Engineer: The target is a replication protein from Bacteroidales, possibly a single domain of it: MNTRLSKKETMVYGNIEVMADVIGGNKYFTFAELYDFDLDNTKDELKEILNSLTEKGYLKSFNDFDKTYRVLK

The starting nanobody, numbered sequentially along its chain: QVQLVESGGGSVQAGGSLRLSCAASGRTLSDYIVAWFRQAPGKERENVAVIGRRGVTTYYAESVKGRFTISRDNAKNTVYLQMNSLKPEDTAVYYCAALRGSPKSLTSEGDYDYWGQGTQVTVSS

Here is the predicted structure of the unmutated complex.
């Protein structure tokens, strides 16, 4: 499995780490919560990046109605 | 560039309430993460609350959690801080600050590029 992050994935994961450490505390977040802090991506672009981070083992996706993720690293 | 002006400060007795406003001009605030900070005499400026650009996500310092509420009205280009159950320890100059970019910590004053002049809040016992 390739775990190396692209430039965009690195920026998004950094925003996730900041958000999860300050706001979440338990490393869970929803797509809507993350999008609140992301200026650079469309919704579709952000979904693609989150799918890639999930495939690379940085996140777990719950595939629930609220589109919840857990930070794994 | 965005310009920020705080208002709504004043004097109130302990247990009272105040609502601060941070009105923006020059640019729409809807692209910005906004935070309130405060600085008491002789102390360093500290984060009070943070709100994401659409108001979905908020953060509060532990000392104000449950008493303060940050909100935004992007149609009015304004962010608010509702302060309830005020204590003498809340006495400070309150500043709003804005960031358009990737945050590094959200709660550090160094993350925020634009600042208002501040509004004084004084809570007497």

Analyst: Every structure and every effect on binding described here comes from computation, not experiment.

Engineer: What does D31H/T57N do to the nanobody?

Analyst: It makes a far poorer predicted binder, with no reliable placement on the target. Asp31 in CDR1 only grazes target Leu39, but Thr57 in CDR2 rests against target Ile23 and Phe37. Asparagine may be too polar for that greasy spot, though either substitution could be responsible.

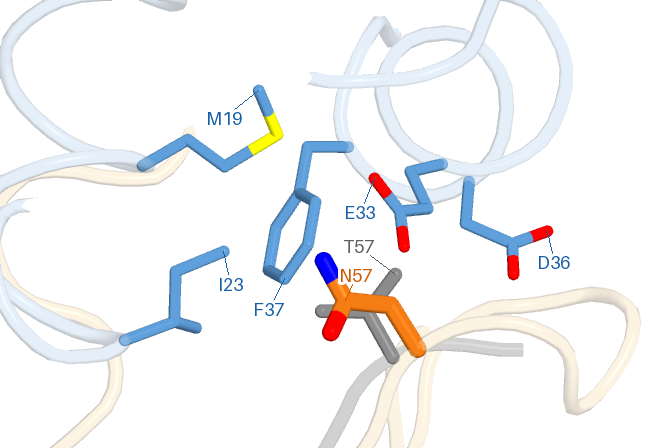
T57N near target Ile23 and Phe37, with the old side chain gray, the new one orange and target residues blue. Dashes in these pictures mark polar contacts in a single prediction; the text goes by what most predictions agree on, which may be fewer bonds.

Engineer: And G52N/P103A?

Analyst: This variant is expected to be a much weaker binder, and its position is uncertain. Gly52 in CDR2 lies near target Asp36 and Phe37, where a side chain may not fit. Pro103 in CDR3 touches target Val18 and probably stiffens its loop.

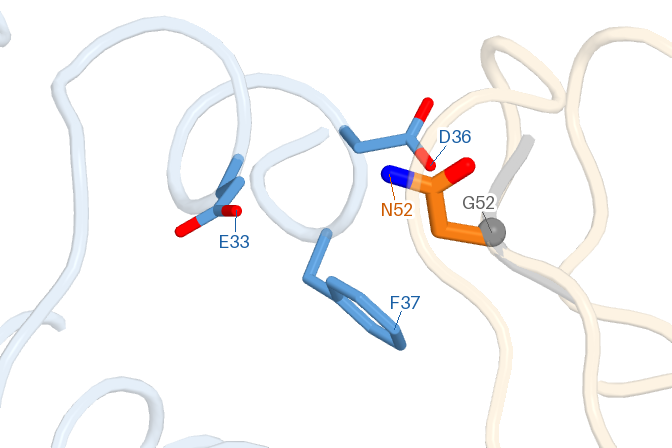
G52N, overlaid on the earlier design's pose, near target Asp36 and Phe37.

Engineer: What about G52L/L106F?

Analyst: Again a far poorer predicted binder, without a dependable pose. Leu106 in CDR3 sits against target Val18, Val22 and Phe37. Phenylalanine keeps that hydrophobic character, so crowding at position 52 is my main suspect.

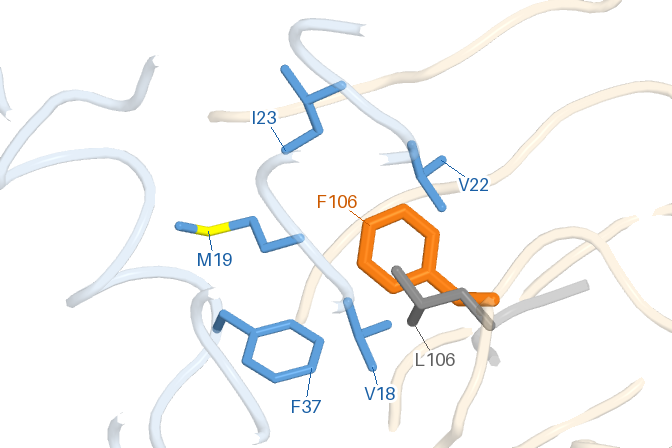
L106F beside target Val18, Val22 and Phe37.

Engineer: How does G52R/R54I fare?

Analyst: It is expected to be a far weaker binder, with no settled placement. The glycine again gives way to something bulky, and CDR2 loses Arg54, which lies along target Tyr35 and Asp36, where positive charge plausibly suits the acidic surface.

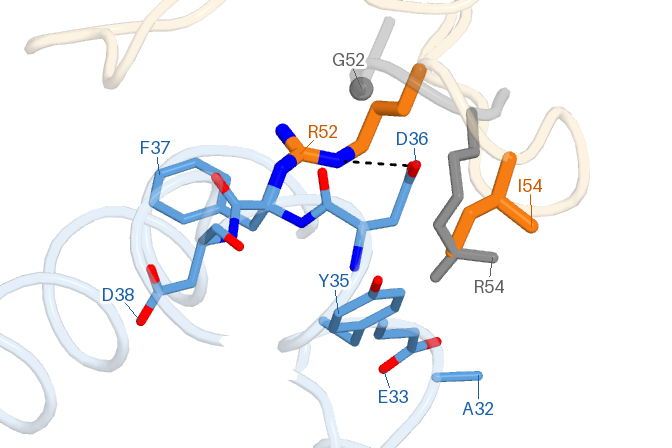
G52R/R54I near target Tyr35, Asp36 and Phe37.

Engineer: What happens with R54S/T57Q?

Analyst: The result is a much poorer predicted binder that cannot be placed reliably. Both original residues hydrogen-bond to target Asp36 through their backbones. Those bonds could survive substitution in principle, so the side chains may help hold the loop in position.

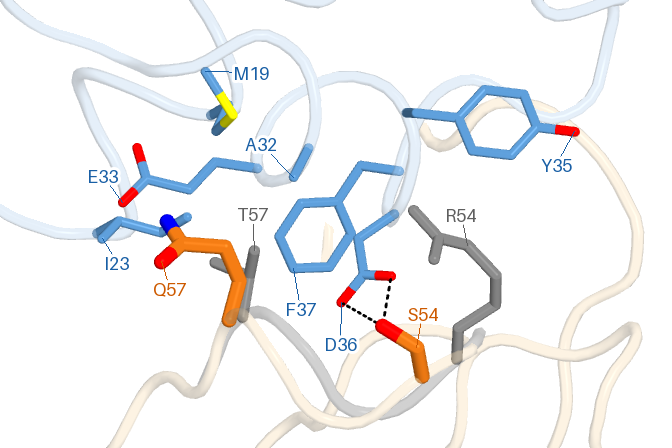
R54S/T57Q near target Ile23, Tyr35, Asp36 and Phe37.

Engineer: And D31E/V56I?

Analyst: This is about as good a predicted binder as the starting design, which remains the running best. Glu31 skims target Leu39 as aspartate does. In CDR2, Ile56 keeps valine's contacts with target Ala32, Glu33 and Asp36, including the backbone hydrogen bond.

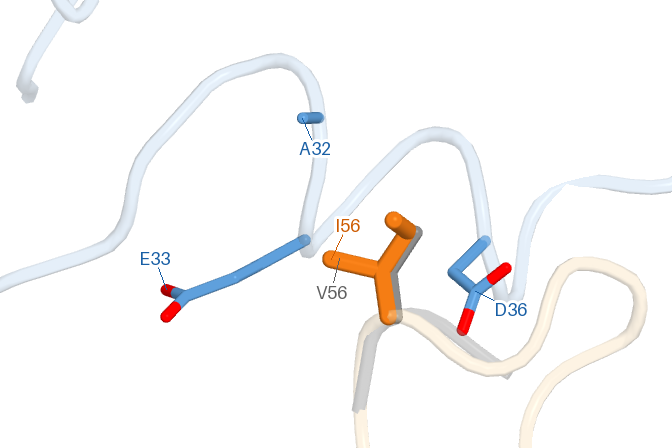
V56I beside target Ala32, Glu33 and Asp36.

Engineer: What does R100A/L106D give?

Analyst: A far poorer predicted binder, with an unresolved pose. Alanine removes the CDR3 arginine that leans on target Leu39. Aspartate brings a charge to the patch of target Val18, Val22 and Phe37, where shedding its water would probably be costly.

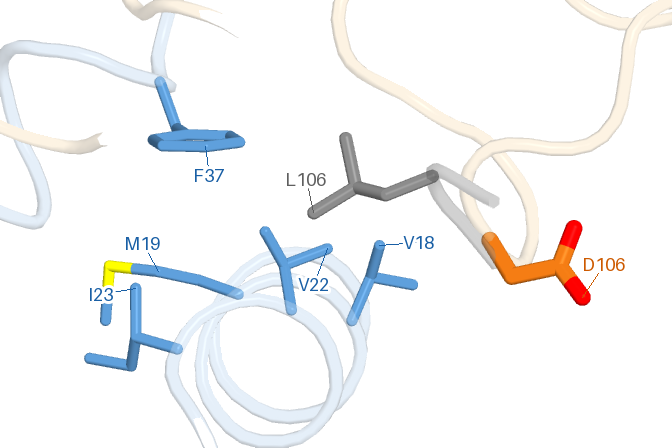
L106D facing target Val18, Val22 and Phe37.

Engineer: How about R53Y/S102W?

Analyst: This one is expected to be a much stronger binder and becomes the running best. In CDR2, Tyr53 keeps arginine's backbone pairing with target Asp36 and its contact with Leu39, and now also lies against Asp36, Phe37 and Asp38. Arginine's hydrogen bond to the target Asp38 backbone goes, but binder Arg54 supplies one.

In CDR3, Ser102 hardly reaches target Met11 and Asn15, whereas Trp102 spreads across both, along with Val12, Asp38 and Asp40, and hydrogen-bonds to Asp40. Both rings plausibly help by covering more surface, but their shares cannot be separated.

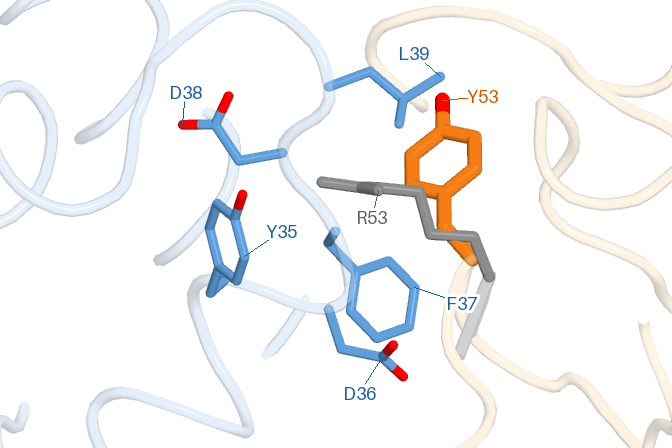
R53Y beside target Asp36, Phe37, Asp38 and Leu39.

Engineer: What does T58S/S105R do on that background?

Analyst: It yields a poorer predicted binder than the running best. Position 58 in CDR2 loses its faint touch on target Ile23, while Arg105 in CDR3 stays as marginal to target Val18 and Val22 as serine. Binder Val56 and Thr57 also lose contacts with target Glu33, and binder Tyr59 with Ile23, hinting that CDR2 shifts.

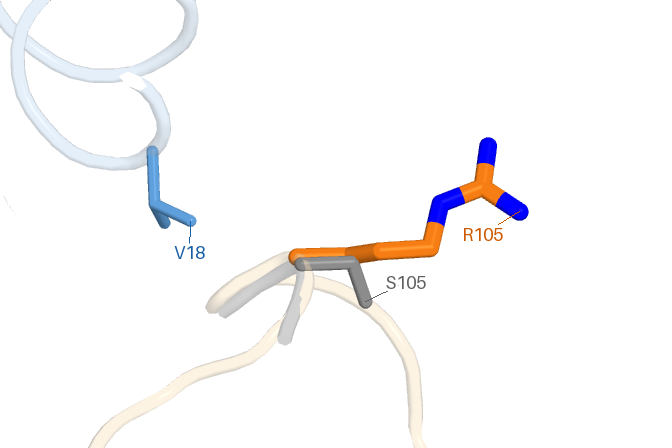
S105R near target Val18.

Engineer: And T57E/W102K?

Analyst: The pair is expected to make a far weaker binder, with no trustworthy pose. Glutamate brings negative charge near target Glu33 and Asp36, inviting repulsion. Lysine might suit target Asp38 and Asp40, but it lacks tryptophan's broad face.

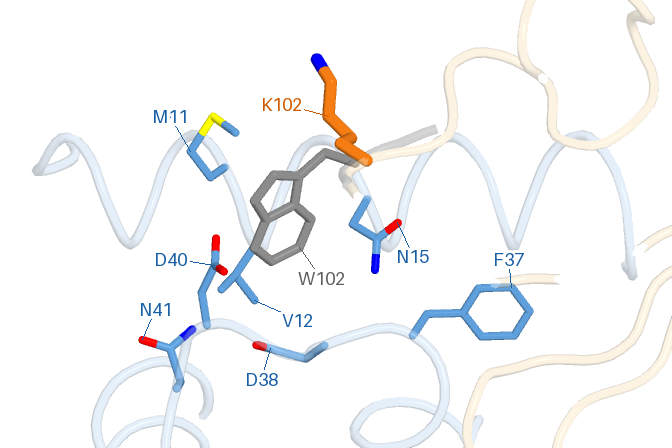
W102K, overlaid on the earlier design's pose, near target Met11, Asn15, Asp38 and Asp40.

Engineer: What comes of L106Y/D111E?

Analyst: A better predicted binder, and the new running best. Tyr106 retains leucine's contacts with target Val18, Val22 and Phe37, reaches Met19 and hydrogen-bonds to Asn15. Position 111 in CDR3 has no lasting target contact either way, so tyrosine is the likelier cause. The CDR2 contacts lost with T58S/S105R disappear here too, so they may not explain that earlier decline.

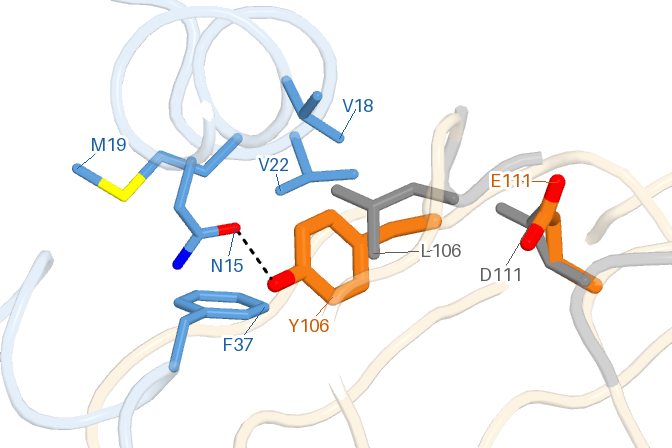
L106Y/D111E, with target Asn15, Val18, Met19, Val22 and Phe37.

Engineer: How does Y53Q/S105Q compare?

Analyst: It is a much poorer predicted binder, and its placement is doubtful. Ser105 only brushes target Val18, so the larger loss is probably the Tyr53 ring against target Phe37, Asp38 and Leu39.

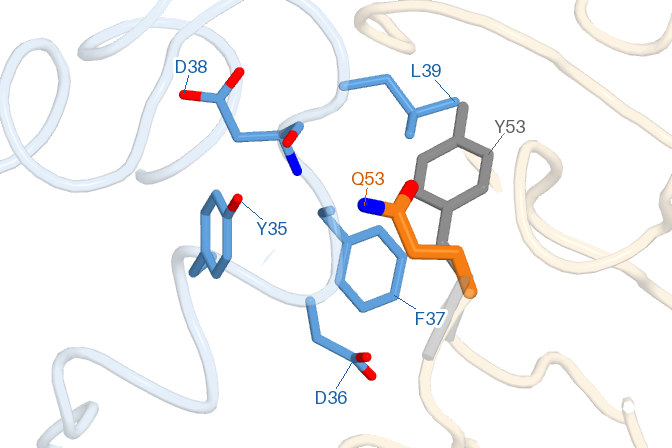
Y53Q beside target Phe37, Asp38 and Leu39.

Engineer: What about D31E/T57V?

Analyst: It is expected to be a stronger binder and takes over as the running best. Valine resembles threonine in shape, with a methyl replacing the hydroxyl. It keeps the backbone bond to target Asp36 and the contact with Phe37, and adds Ile23 and Glu33. Glu31 still just grazes target Leu39, so the more hydrophobic position 57 probably explains the gain.

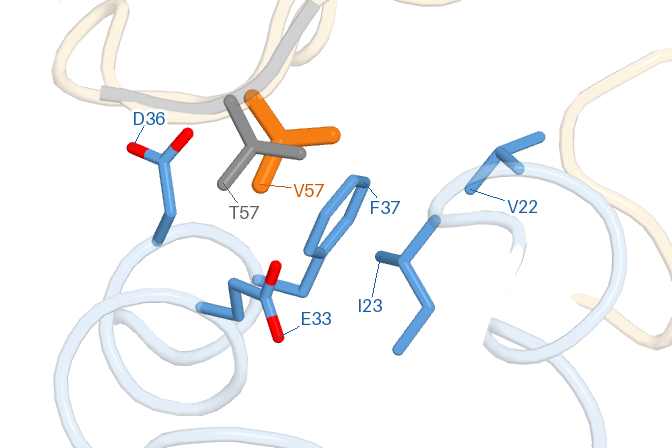
T57V beside target Ile23, Glu33, Asp36 and Phe37.

Engineer: And G52L/V57A?

Analyst: That gives a far poorer predicted binder with no convincing pose. Alanine is probably too short to span target Ile23, Glu33 and Phe37, and leucine may crowd target Asp36. Every replacement of Gly52 so far has fared badly, though always alongside another substitution.

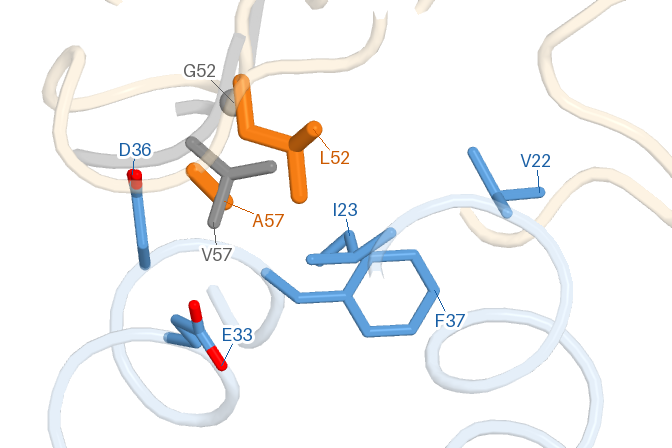
G52L/V57A near target Ile23, Glu33, Asp36 and Phe37.

Engineer: What does W102N/Y106L do?

Analyst: It is expected to produce a much weaker binder. Asn102 only skims target Met11, Asn15 and Asp40, giving up tryptophan's broad contact and its hydrogen bond to Asp40. Leu106 keeps the hydrophobic patch but loses target Met19 and the bond to Asn15. The drop exceeds the earlier gain from L106Y/D111E, suggesting that the tryptophan matters too.

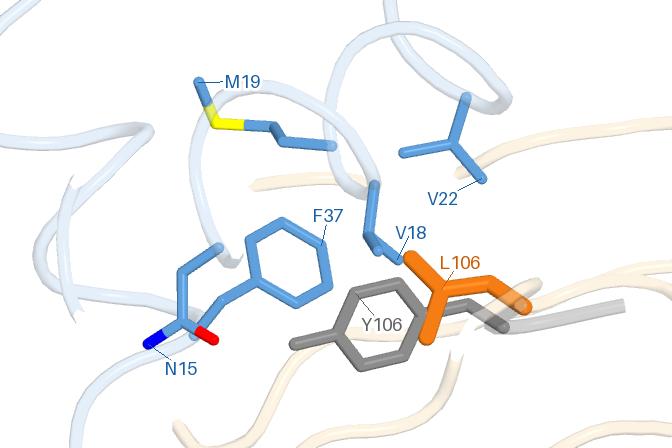
Y106L near target Asn15, Val18, Met19, Val22 and Phe37.

Engineer: How does G55Y/Y106F turn out?

Analyst: It is a poorer predicted binder. Tyr55 in CDR2 keeps glycine's backbone bond to target Asp36 and adds nothing. Phe106, lacking the hydroxyl, loses the bond to target Asn15 and the contact with Met19. Binder Trp102 shifts toward target Val18, Met19 and Leu34, losing Met11 and its bond to Asp40, while binder Tyr53 leaves target Asp38. The hydroxyl may help anchor CDR3, though G55Y could contribute.

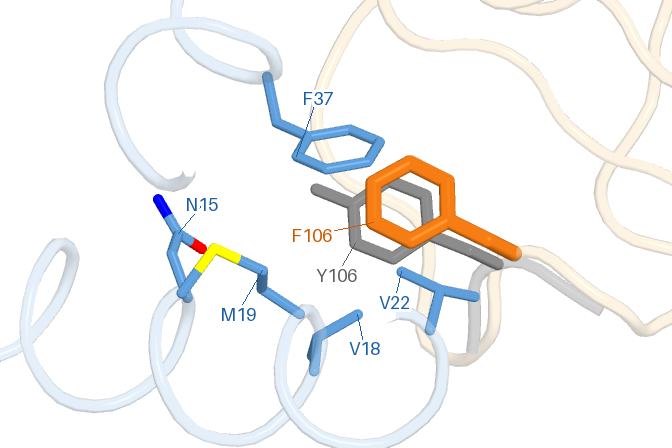
Y106F near target Asn15, Val18, Met19, Val22 and Phe37.

Engineer: And R54K/K104I?

Analyst: A far weaker binder is expected. Lys54 keeps the charge and the bonds to target Asp36 and the Tyr35 backbone, but loses arginine's other hydrogen bond to Tyr35 and the one to the Asp38 backbone. Position 104 in CDR3 stays marginal to target Val18. That points to arginine's forked tip, which can bridge several partners.

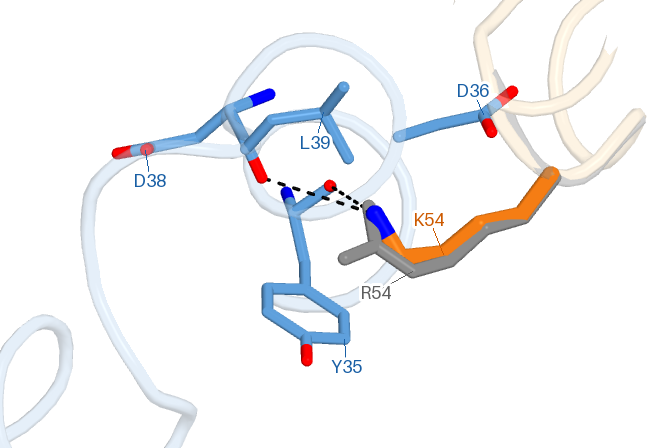
R54K beside target Tyr35, Asp36 and Asp38.

Engineer: What about Y59H/S105N?

Analyst: It comes out as a much poorer predicted binder. In CDR2, His59 keeps tyrosine's contact with target Val22 and even hydrogen-bonds to its backbone, while Asn105 remains peripheral to target Val18. However, binder Trp102 trades contact with target Met11 and Asp40 for Phe37, and binder Tyr106 loses its bond to target Asn15. Those losses may outweigh the new bond, but the contacts do not show which substitution causes them.

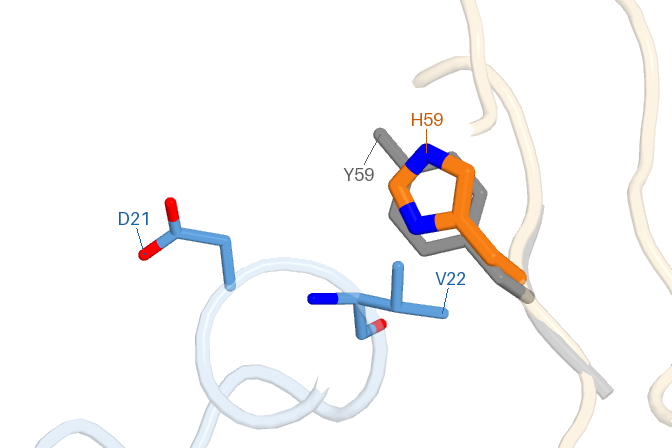
Y59H beside target Asp21 and Val22.

Engineer: Where does that leave the design?

Analyst: The overall best carries D31E/R53Y/T57V/S102W/L106Y/D111E. It is a far better predicted binder than the start, with a confidently modelled interface.

Its sequence is: QVQLVESGGGSVQAGGSLRLSCAASGRTLSEYIVAWFRQAPGKERENVAVIGYRGVVTYYAESVKGRFTISRDNAKNTVYLQMNSLKPEDTAVYYCAALRGWPKSYTSEGEYDYWGQGTQVTVSS

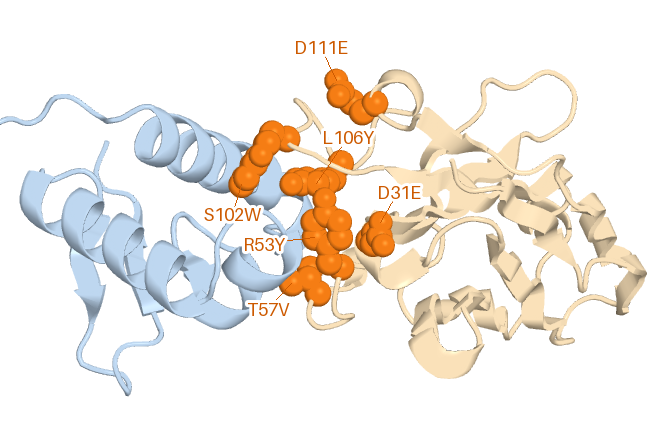
The whole final complex, with the target pale blue, the binder pale orange and side chains that differ from the start as orange spheres.

Engineer: What does this target want from a binder?

Analyst: The predictions favor a CDR2 whose backbone, from position 53 to 57, hydrogen-bonds around target Asp36. Its preferred side chains are an aromatic at 53 against target Phe37 to Leu39, arginine at 54 bridging target Tyr35 and Asp38, and a compact, branched hydrophobic residue at 57 against target Ile23 and Phe37. Position 56 appears to accept valine or isoleucine, while binder Ile33 and Tyr59 cover target Phe37 and Val22.

In CDR3, they favor large aromatics that also hydrogen-bond: Trp102 reaching target Asp40, and Tyr106 covering the patch from target Val18 to Phe37 while bonding to Asn15. The binder's glutamates at 31 and 111 look like passengers.

They disfavor side chains at 52, replacing Arg54, shrinking 57 or making it more polar, losing the rings at 53 and 102, and putting charge at 106. Even a peripheral change at 105 deserves caution. Because every step pairs its substitutions, these preferences for individual positions remain inferences.